Designing a minibinder against a Waddliaceae GCN5-related N-acetyltransferase

This site on a GCN5-related N-acetyltransferase from Waddliaceae posed a problem of mixed chemistry. Leucines and aromatic rings lay among arginines, lysines and exposed backbone groups, so a binder had to cover nonpolar surface without stranding polar atoms away from water. Every structure and every effect on binding described here was predicted by computation, and none was measured.

Target sequence: MAENMQLKFKRLDNSIECIGFDCGEEALNKFLSLRALTEMSQRLSVTTVALDQRTASIIGFYSISPTQIAKESLSKREGRGVPYDLVPGIRIGRLAISKKYQGKGFGAKLLRHALQKCLKISEEFGGRVVVVDAKNEMVAAFYERYGFKSIKDDPLVFVLKVSTLVKIENKGDTI

Starting binder, 81 residues: MPDELPGPIWNLLAKGKIKEARELAEKYYEEYKDSDDEKAVEALAKFVFEAIPELEKNPDNDDLLDKAQEINFAYMLSQPL

In silico complex, binder last:
Amino acid sequence: MAENMQLKFKRLDNSIECIGFDCGEEALNKFLSLRALTEMSQRLSVTTVALDQRTASIIGFYSISPTQIAKESLSKREGRGVPYDLVPGIRIGRLAISKKYQGKGFGAKLLRHALQKCLKISEEFGGRVVVVDAKNEMVAAFYERYGFKSIKDDPLVFVLKVSTLVKIENKGDTI
Amino acid sequence: MPDELPGPIWNLLAKGKIKEARELAEKYYEEYKDSDDEKAVEALAKFVFEAIPELEKNPDNDDLLDKAQEINFAYMLSQPL
């Protein structure tokens, strides 16, 4: 069970101190500290941080960007009804939890927030699938446990149909 | 209930391992059916009494597989942030 604290989710800006963030993967650490703001200004990706509301420490972050994925990489079920060879989507290209906060359920909270953001984006912009990248097999196992399915060509790339999220939002079918 | 459950039940169904999915779902349903965790009981009951029996009859049905995936993500998204 996650610690009894309030998370604050915020789009990254220059008021947020990123020095010292350590998730155990140097590429992700450097992305947050050195590249994330620049990528936002260039419209390459958008980064959201989860802050410990008490201390302002960064619990974790995720980054999203537009993407396309080859329909042939998807299962028949995932690609059904799409009349294009490239399926439009929303990529969660990075998701990381600080070492200090790992193993406490914050990864699930961060993923839920990211999926809710992707759903909202899809309503305004489109996007048939959410695509997630895992940097290693431990992260891949996390996505698999939460019900994502890897694509045919790459065990470290996972997808979820946005229609699944839409149907959950419209759960009034049971009322 | 573990944070990622019922994900393992869905993953077994997605792999066509319906008997294993039934065994896992029934185990956790029996464990939780009298608990105060209404969302967990609802998800497990939908697997045990709806999704799994339907897939046992029609294992290749895409709509039934979609329904099973929806049960998993409905539970995940119903948890507080």
């Amino acid at each position: 069970m996650a610690e009894n604290m309030q998370l604050k989710f915020k789009r990254l800006d220059n008021s947020i101190e990123c020095i010292g963030f350590d998730c155990g993967e140097e590429a992700l650490n450097k992305f947050l500290s050195l590249r994330a703001l620049t990528e936002m200004s260039q419209r390459l990706s958008v980064t959201t941080v989860a802050l410990d509301q008490r201390t302002a420490s960064i619990i974790g972050f995720y980054s999203i960007s537009p993407t396309q994925i080859a329909k042939e990489s998807l299962s028949k079920r995932e690609g059904r009804g799409v009349p294009y060879d490239l399926v439009p989507g929303i990529r969660i290209g990075r998701l990381a939890i600080s070492k200090k906060y790992q193993g406490k359920g914050f990864g699930a909270k961060l993923l839920r927030h990211a999926l809710q953001k992707c759903l909202k984006i899809s309503e305004e912009f489109g996007g048939r699938v959410v695509v997630v990248d895992a940097k290693n097999e431990m992260v891949a196992a996390f996505y698999e446990r939460y019900g994502f399915k890897s694509i045919k060509d790459d065990p470290l790339v996972f997808v979820l149909k946005v229609s699944t999220l839409v149907k959950i939002e419209n759960k009034g079918d049971t009322i | 209930m573990p944070d990622e459950l019922p994900g393992p039940i869905w993953n077994l169904l997605a792999k066509g391992k319906i008997k294993e999915a039934r065994e896992l779902a029934e185990k956790y349903y029996e464990e939780y059916k009298d608990s105060d965790d209404e969302k967990a009981v609802e998800a497990l009951a939908k697997f045990v009494f709806e999704a799994i029996p339907e897939l046992e009859k029609n294992p290749d049905n895409d709509d039934l597989l979609d329904k099973a995936q929806e049960i998993n993500f409905a539970y995940m998204l119903s948890q507080p942030l």

The binder made most of its contacts through helix 4, assisted by helix 1 and the terminal loops. Each candidate was built on, and compared with, the best design so far, called the parent.

D66W/A74Y seemed, in the prediction, to hurt binding badly. On helix 4, binder D66 had formed salt bridges with target R77 and K161, while A74 rested against target I168. The candidate could not be placed reliably, so its new contacts were unknown. Lost charge pairing or crowding by either large ring could have been responsible.

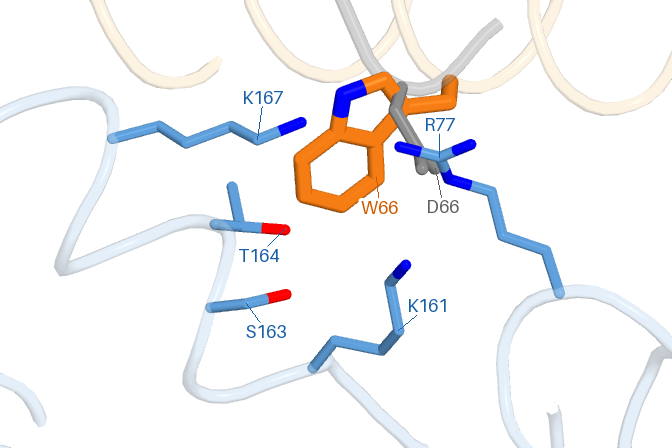
Binder D66W, with the old side chain gray, the new one orange and target residues, including R77 and K161, blue. In every panel, a dashed line is a polar contact in that particular model; the text follows the consensus of the predictions, so the two can differ.

The predicted effect of K15R/F73N on binding was strongly negative. Binder K15, on helix 1, had paired with target E144, and F73, on helix 4, had nestled among target L115, G147, F148, L160 and T164. No dependable complex emerged. Since arginine kept the positive charge, trading the phenyl ring for a small polar amide was the likelier cause.

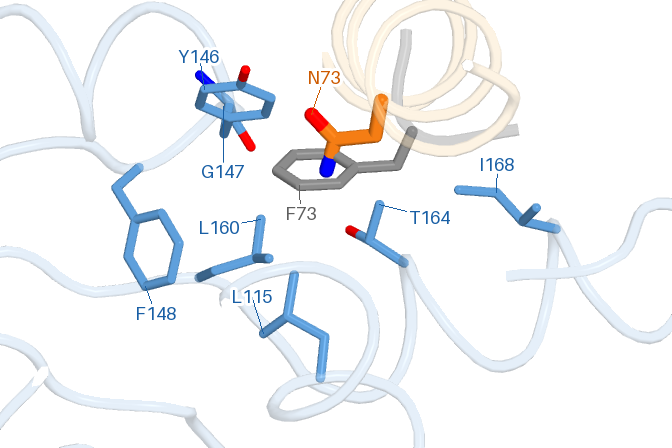
Binder F73N with target L115, G147, F148, L160 and T164.

With Q69N/M76Q in place, the binder was predicted to fall far short of the parent. On helix 4, Q69 had hydrogen-bonded to target R77 and touched L160, while binder M76 lay against target R112 and Y146. The new arrangement was uncertain, but asparagine may have lacked the reach, and glutamine may have been too polar to replace methionine.

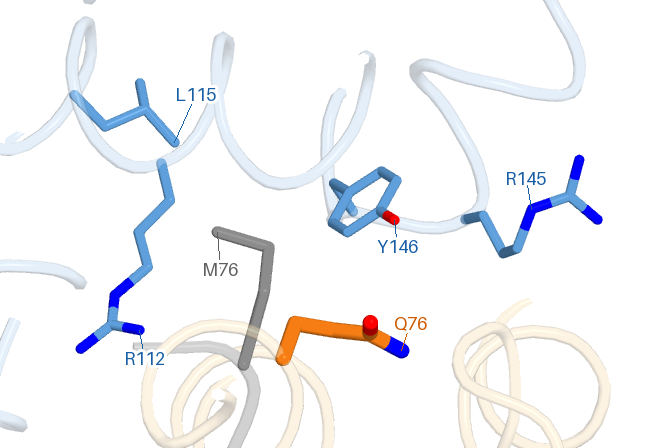
Binder M76Q with target R112, L115, R145 and Y146.

Modelling placed Q69K/P80I far below the parent. Binder Q69 had hydrogen-bonded to target R77, and the backbone of binder P80, in the C-terminal loop, to target R112. Lysine could have repelled the arginine, and removing proline could have loosened the loop, but there was no trustworthy structure to check either idea against.

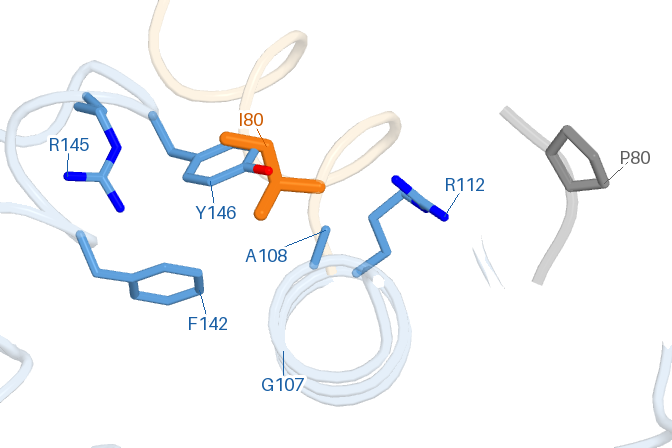
Binder P80I, laid onto the parent's pose, with target A108, R112 and Y146.

D62E/L81P was expected to be detrimental to binding. Binder D62, on helix 4, had touched target R77 and paired with target R80, while the terminal L81 leaned on target R112 and H113. The binding mode was left unresolved. Glutamate may have shifted the charge too far out, or proline may have covered less surface than leucine.

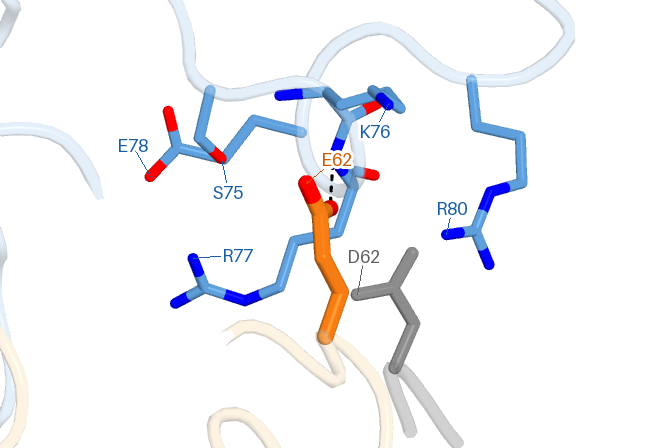
Binder D62E with target R77, E78 and R80.

Under G7E/L77W, the computed affinity moved downward. Binder G7, on helix 1, had only grazed target R145, and binder L77, on helix 4, had sat against target R112 and I168. An acid near an arginine looks attractive, yet the candidate found no convincing position. Either larger side chain may have lacked room.

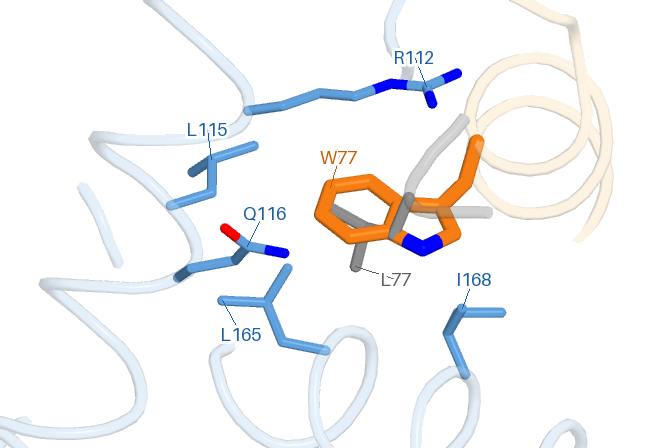
Binder L77W with target R112, L165 and I168.

G7P/D66W appeared to do severe harm to predicted binding. Binder G7 had had little contact to lose, but replacing D66 again removed the partner of target R77 and K161. No reliable placement resulted. The repeated drop cast suspicion on D66W, although proline could also have disturbed helix 1.

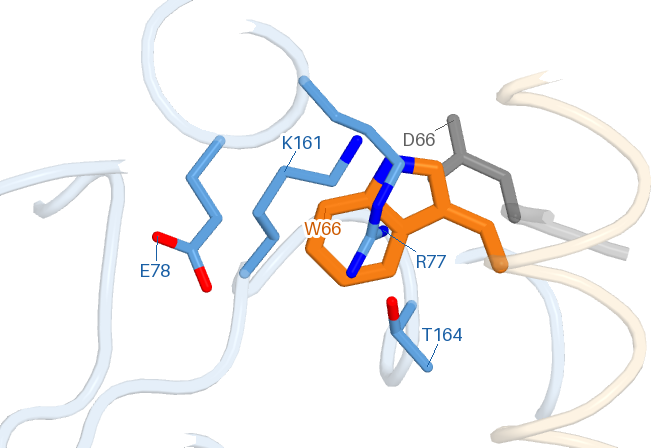
Binder D66W, laid onto the parent's pose, with target R77, E78, K161 and T164.

D62T/L81Q had a large negative effect on modelled binding. Threonine could not reproduce the salt bridge from binder D62 to target R80, and glutamine made the residue beside target R112 and H113 polar. With the candidate's position in doubt, either loss remained a plausible cause.

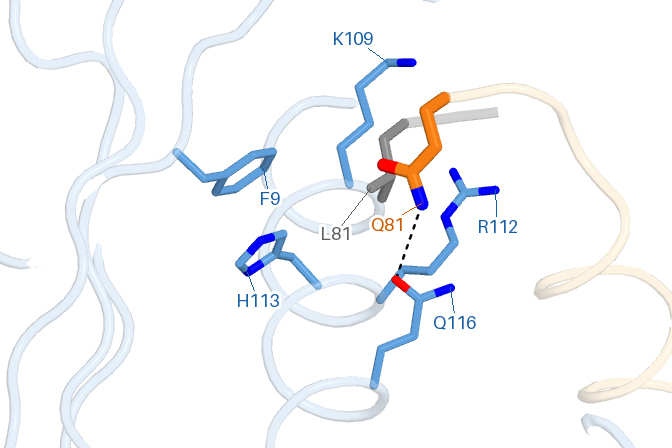
Binder L81Q with target K109, R112 and H113.

With A40L/E70R in place, the binder was predicted to outperform the parent. On helix 4, E70 had paired with target K167. Binder R70 instead lay along target T164, I168 and I175 and hydrogen-bonded to the backbone of T174, suggesting that its long stem and polar tip both found partners. Binder D66 also gained a salt bridge to target R80. Position 40, on helix 3, made no lasting target contact before or after, though an indirect contribution was possible. Both mutations were carried forward.

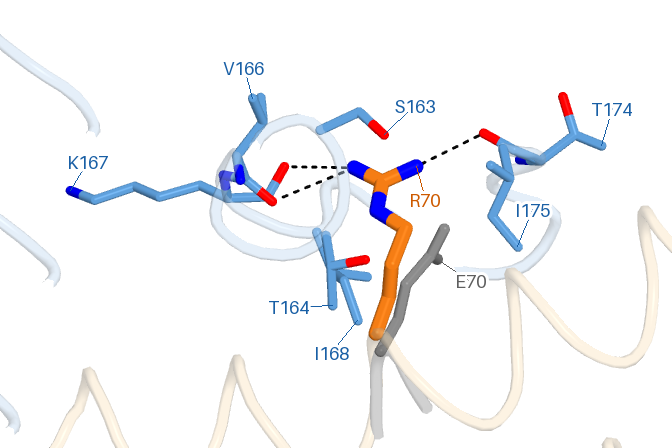
Binder E70R with target T164, K167, I168, T174 and I175.

The calculation ranked F73M/M76F below the parent. Binder M73 kept target L160, T164 and L165 and reached L115, but lost G147 and F148. Binder F76 kept target L111 and Y146, exchanging L115 for A108 and R112. On helix 1, binder W10 lost its hydrogen bond to the target G147 backbone, and the N-terminal loop lost packing. Reshaping the nonpolar centre may have unseated its neighbours.

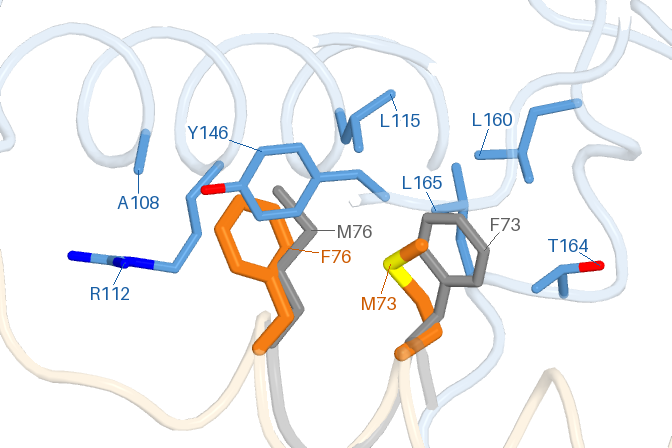
Binder F73M/M76F with target A108, R112, L115, Y146 and L160.

N72Q/F73M was predicted to weaken binding relative to the parent. On helix 4, N72 had hydrogen-bonded to the backbone of target Y146, whereas the longer Q72 reached that of R145. Binder M73 retained target G147 and F148 this time, but the binder shifted, and W10 again lost its hydrogen bond. F73M was the common suspect, although it was never tested alone.

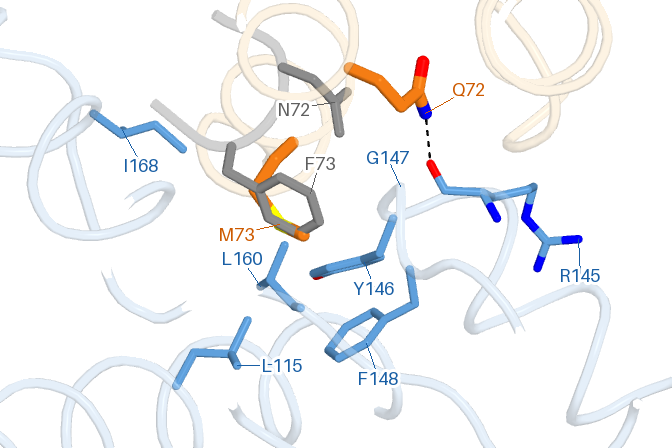
Binder N72Q/F73M with target R145, Y146, G147 and F148.

Under E4Q/K46E, the predicted affinity hardly moved. Binder E4, in the N-terminal loop, had rested on target R145 and Y146, and Q4 kept the tyrosine contact while hydrogen-bonding to the arginine. Binder position 46, on helix 3, made no persistent contact either way. A neutral amide apparently could stand in for the acid here, and the parent was retained.

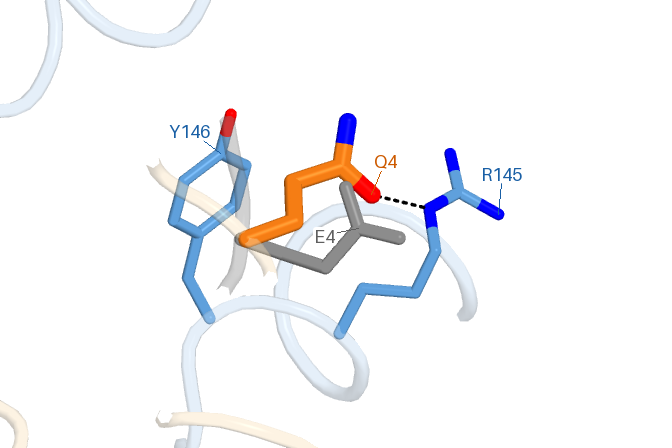
Binder E4Q with target R145 and Y146.

A14E/M76F seemed to help predicted binding greatly. On helix 1, A14 had not engaged the target, whereas E14 formed a salt bridge with target K149. Binder F76 kept methionine's contacts with target L111, L115 and Y146, added A108 and R112, and hydrogen-bonded to R112 through its backbone. Binder W10 also gained contact with target R77. The ring plausibly filled this patch better, but M76F had been part of a poorer candidate earlier, so the gain may have depended on keeping F73, adding E14, or both. This candidate became the parent.

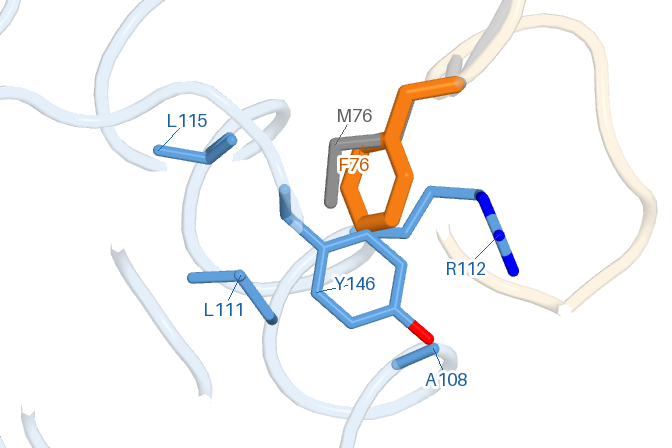
Binder M76F with target A108, L111, R112, L115 and Y146.

The computed effect of K15N/F76L on binding was negative. Binder L76 held target R112 and Y146 but gave up A108, L111 and L115, as though too small to span the patch. Binder K15 had no regular partner in this parent, while N15 hydrogen-bonded to target K149. Meanwhile, binder E14 lost its K149 bridge and paired with target R77, close to the like charge of target E78. Either disturbance could have mattered.

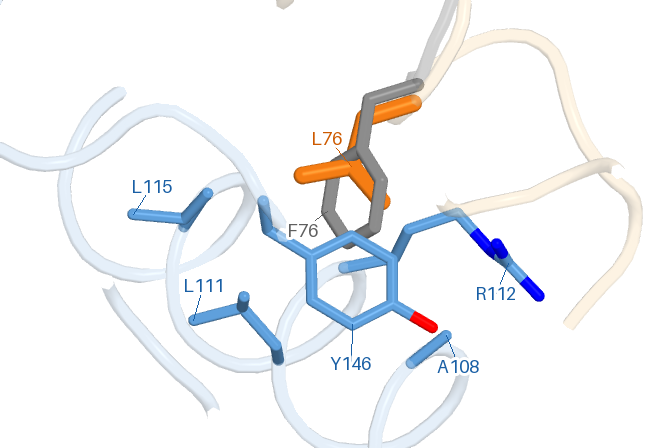
Binder F76L with target A108, L111, R112, L115 and Y146.

With E4D/L77Y in place, the modelled binder underperformed the parent by a wide margin. The shorter D4 still touched target R145 but lost the salt bridge and the Y146 contact that E4 made in this parent. Binder Y77 kept leucine's contact with target L165, added Q116 and I168, and hydrogen-bonded to E169. However, binder W10 came away from target R77 and G147, so the local gains may have cost the fit elsewhere.

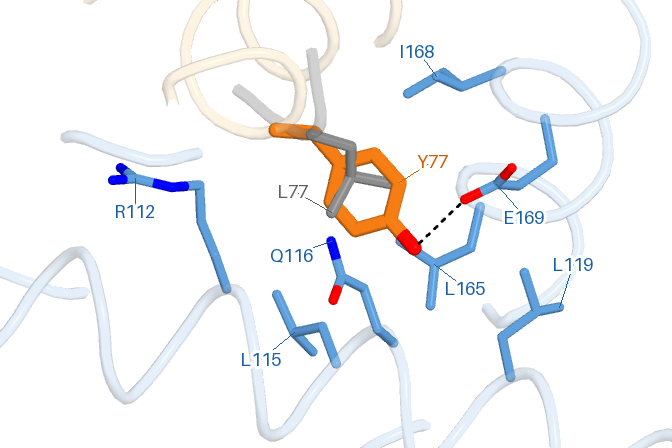
Binder L77Y with target Q116, L165, I168 and E169.

Prediction put K15F/L65R far below the parent. Neither residue at binder position 15 held on to the target. On helix 4, L65 had pressed against target R77, which binder R65 merely brushed, plausibly because like charges repel. Binder W10 also lost both that arginine and its hydrogen bond to target G147. An indirect cost from F15 could not be excluded.

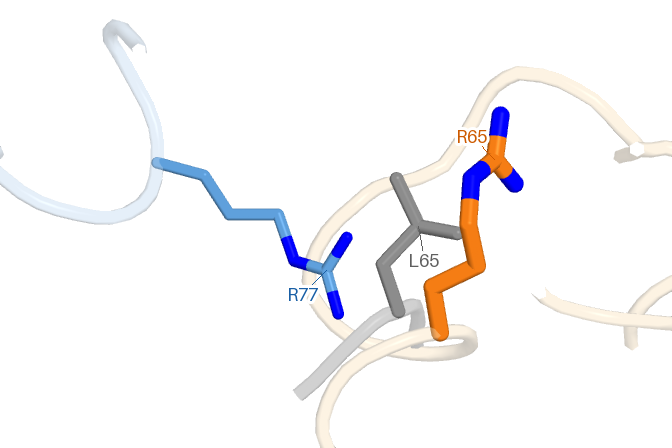
Binder L65R with target R77.

The best design overall carried A14E/A40L/E70R/M76F. It was predicted to bind far better than the start, and its interface was modelled with confidence.

Final sequence: MPDELPGPIWNLLEKGKIKEARELAEKYYEEYKDSDDEKLVEALAKFVFEAIPELEKNPDNDDLLDKAQRINFAYFLSQPL

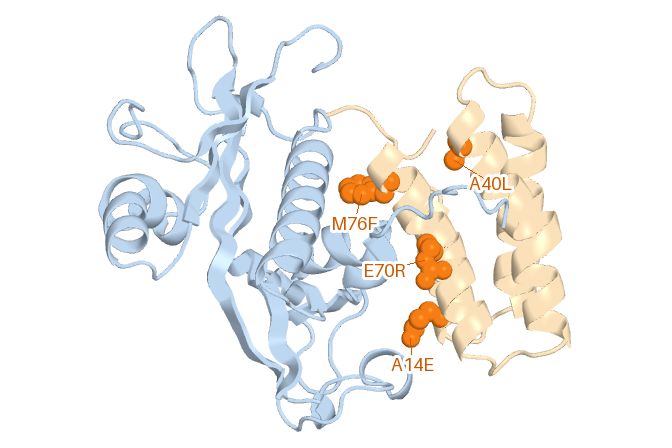
The whole final complex, with the target pale blue, the binder pale orange and side chains that differ from the start as orange spheres.

The predictions favored an aromatic centre on helix 4, with binder F73 against target G147, F148, L160 and T164, and binder F76 across target A108, L111, R112, L115 and Y146. Around it they favored acids facing the target's basic residues: binder D62, D63 and D66 at the cluster of target R77, R80 and K161, and binder E14 at target K149. Binder L65, R70 and L77 supplied aliphatic packing, while position 4 appeared to accept glutamate or glutamine. Binder W10, N11 and N72 hydrogen-bonded to the target backbone, and the W10 bond was repeatedly lost in poorer candidates.

Because mutations came in pairs, the lesson at any single position remained an inference. With that limit, the predictions disfavored replacing binder F73, altering D62, D66, Q69 or N72, putting leucine or glutamine at 76, placing a large ring at 77, changing the P80 and L81 tail, and bringing positive charge near target R77. Added contacts appeared worthwhile only when the aromatic centre and the backbone hydrogen bonds beside it stayed in place.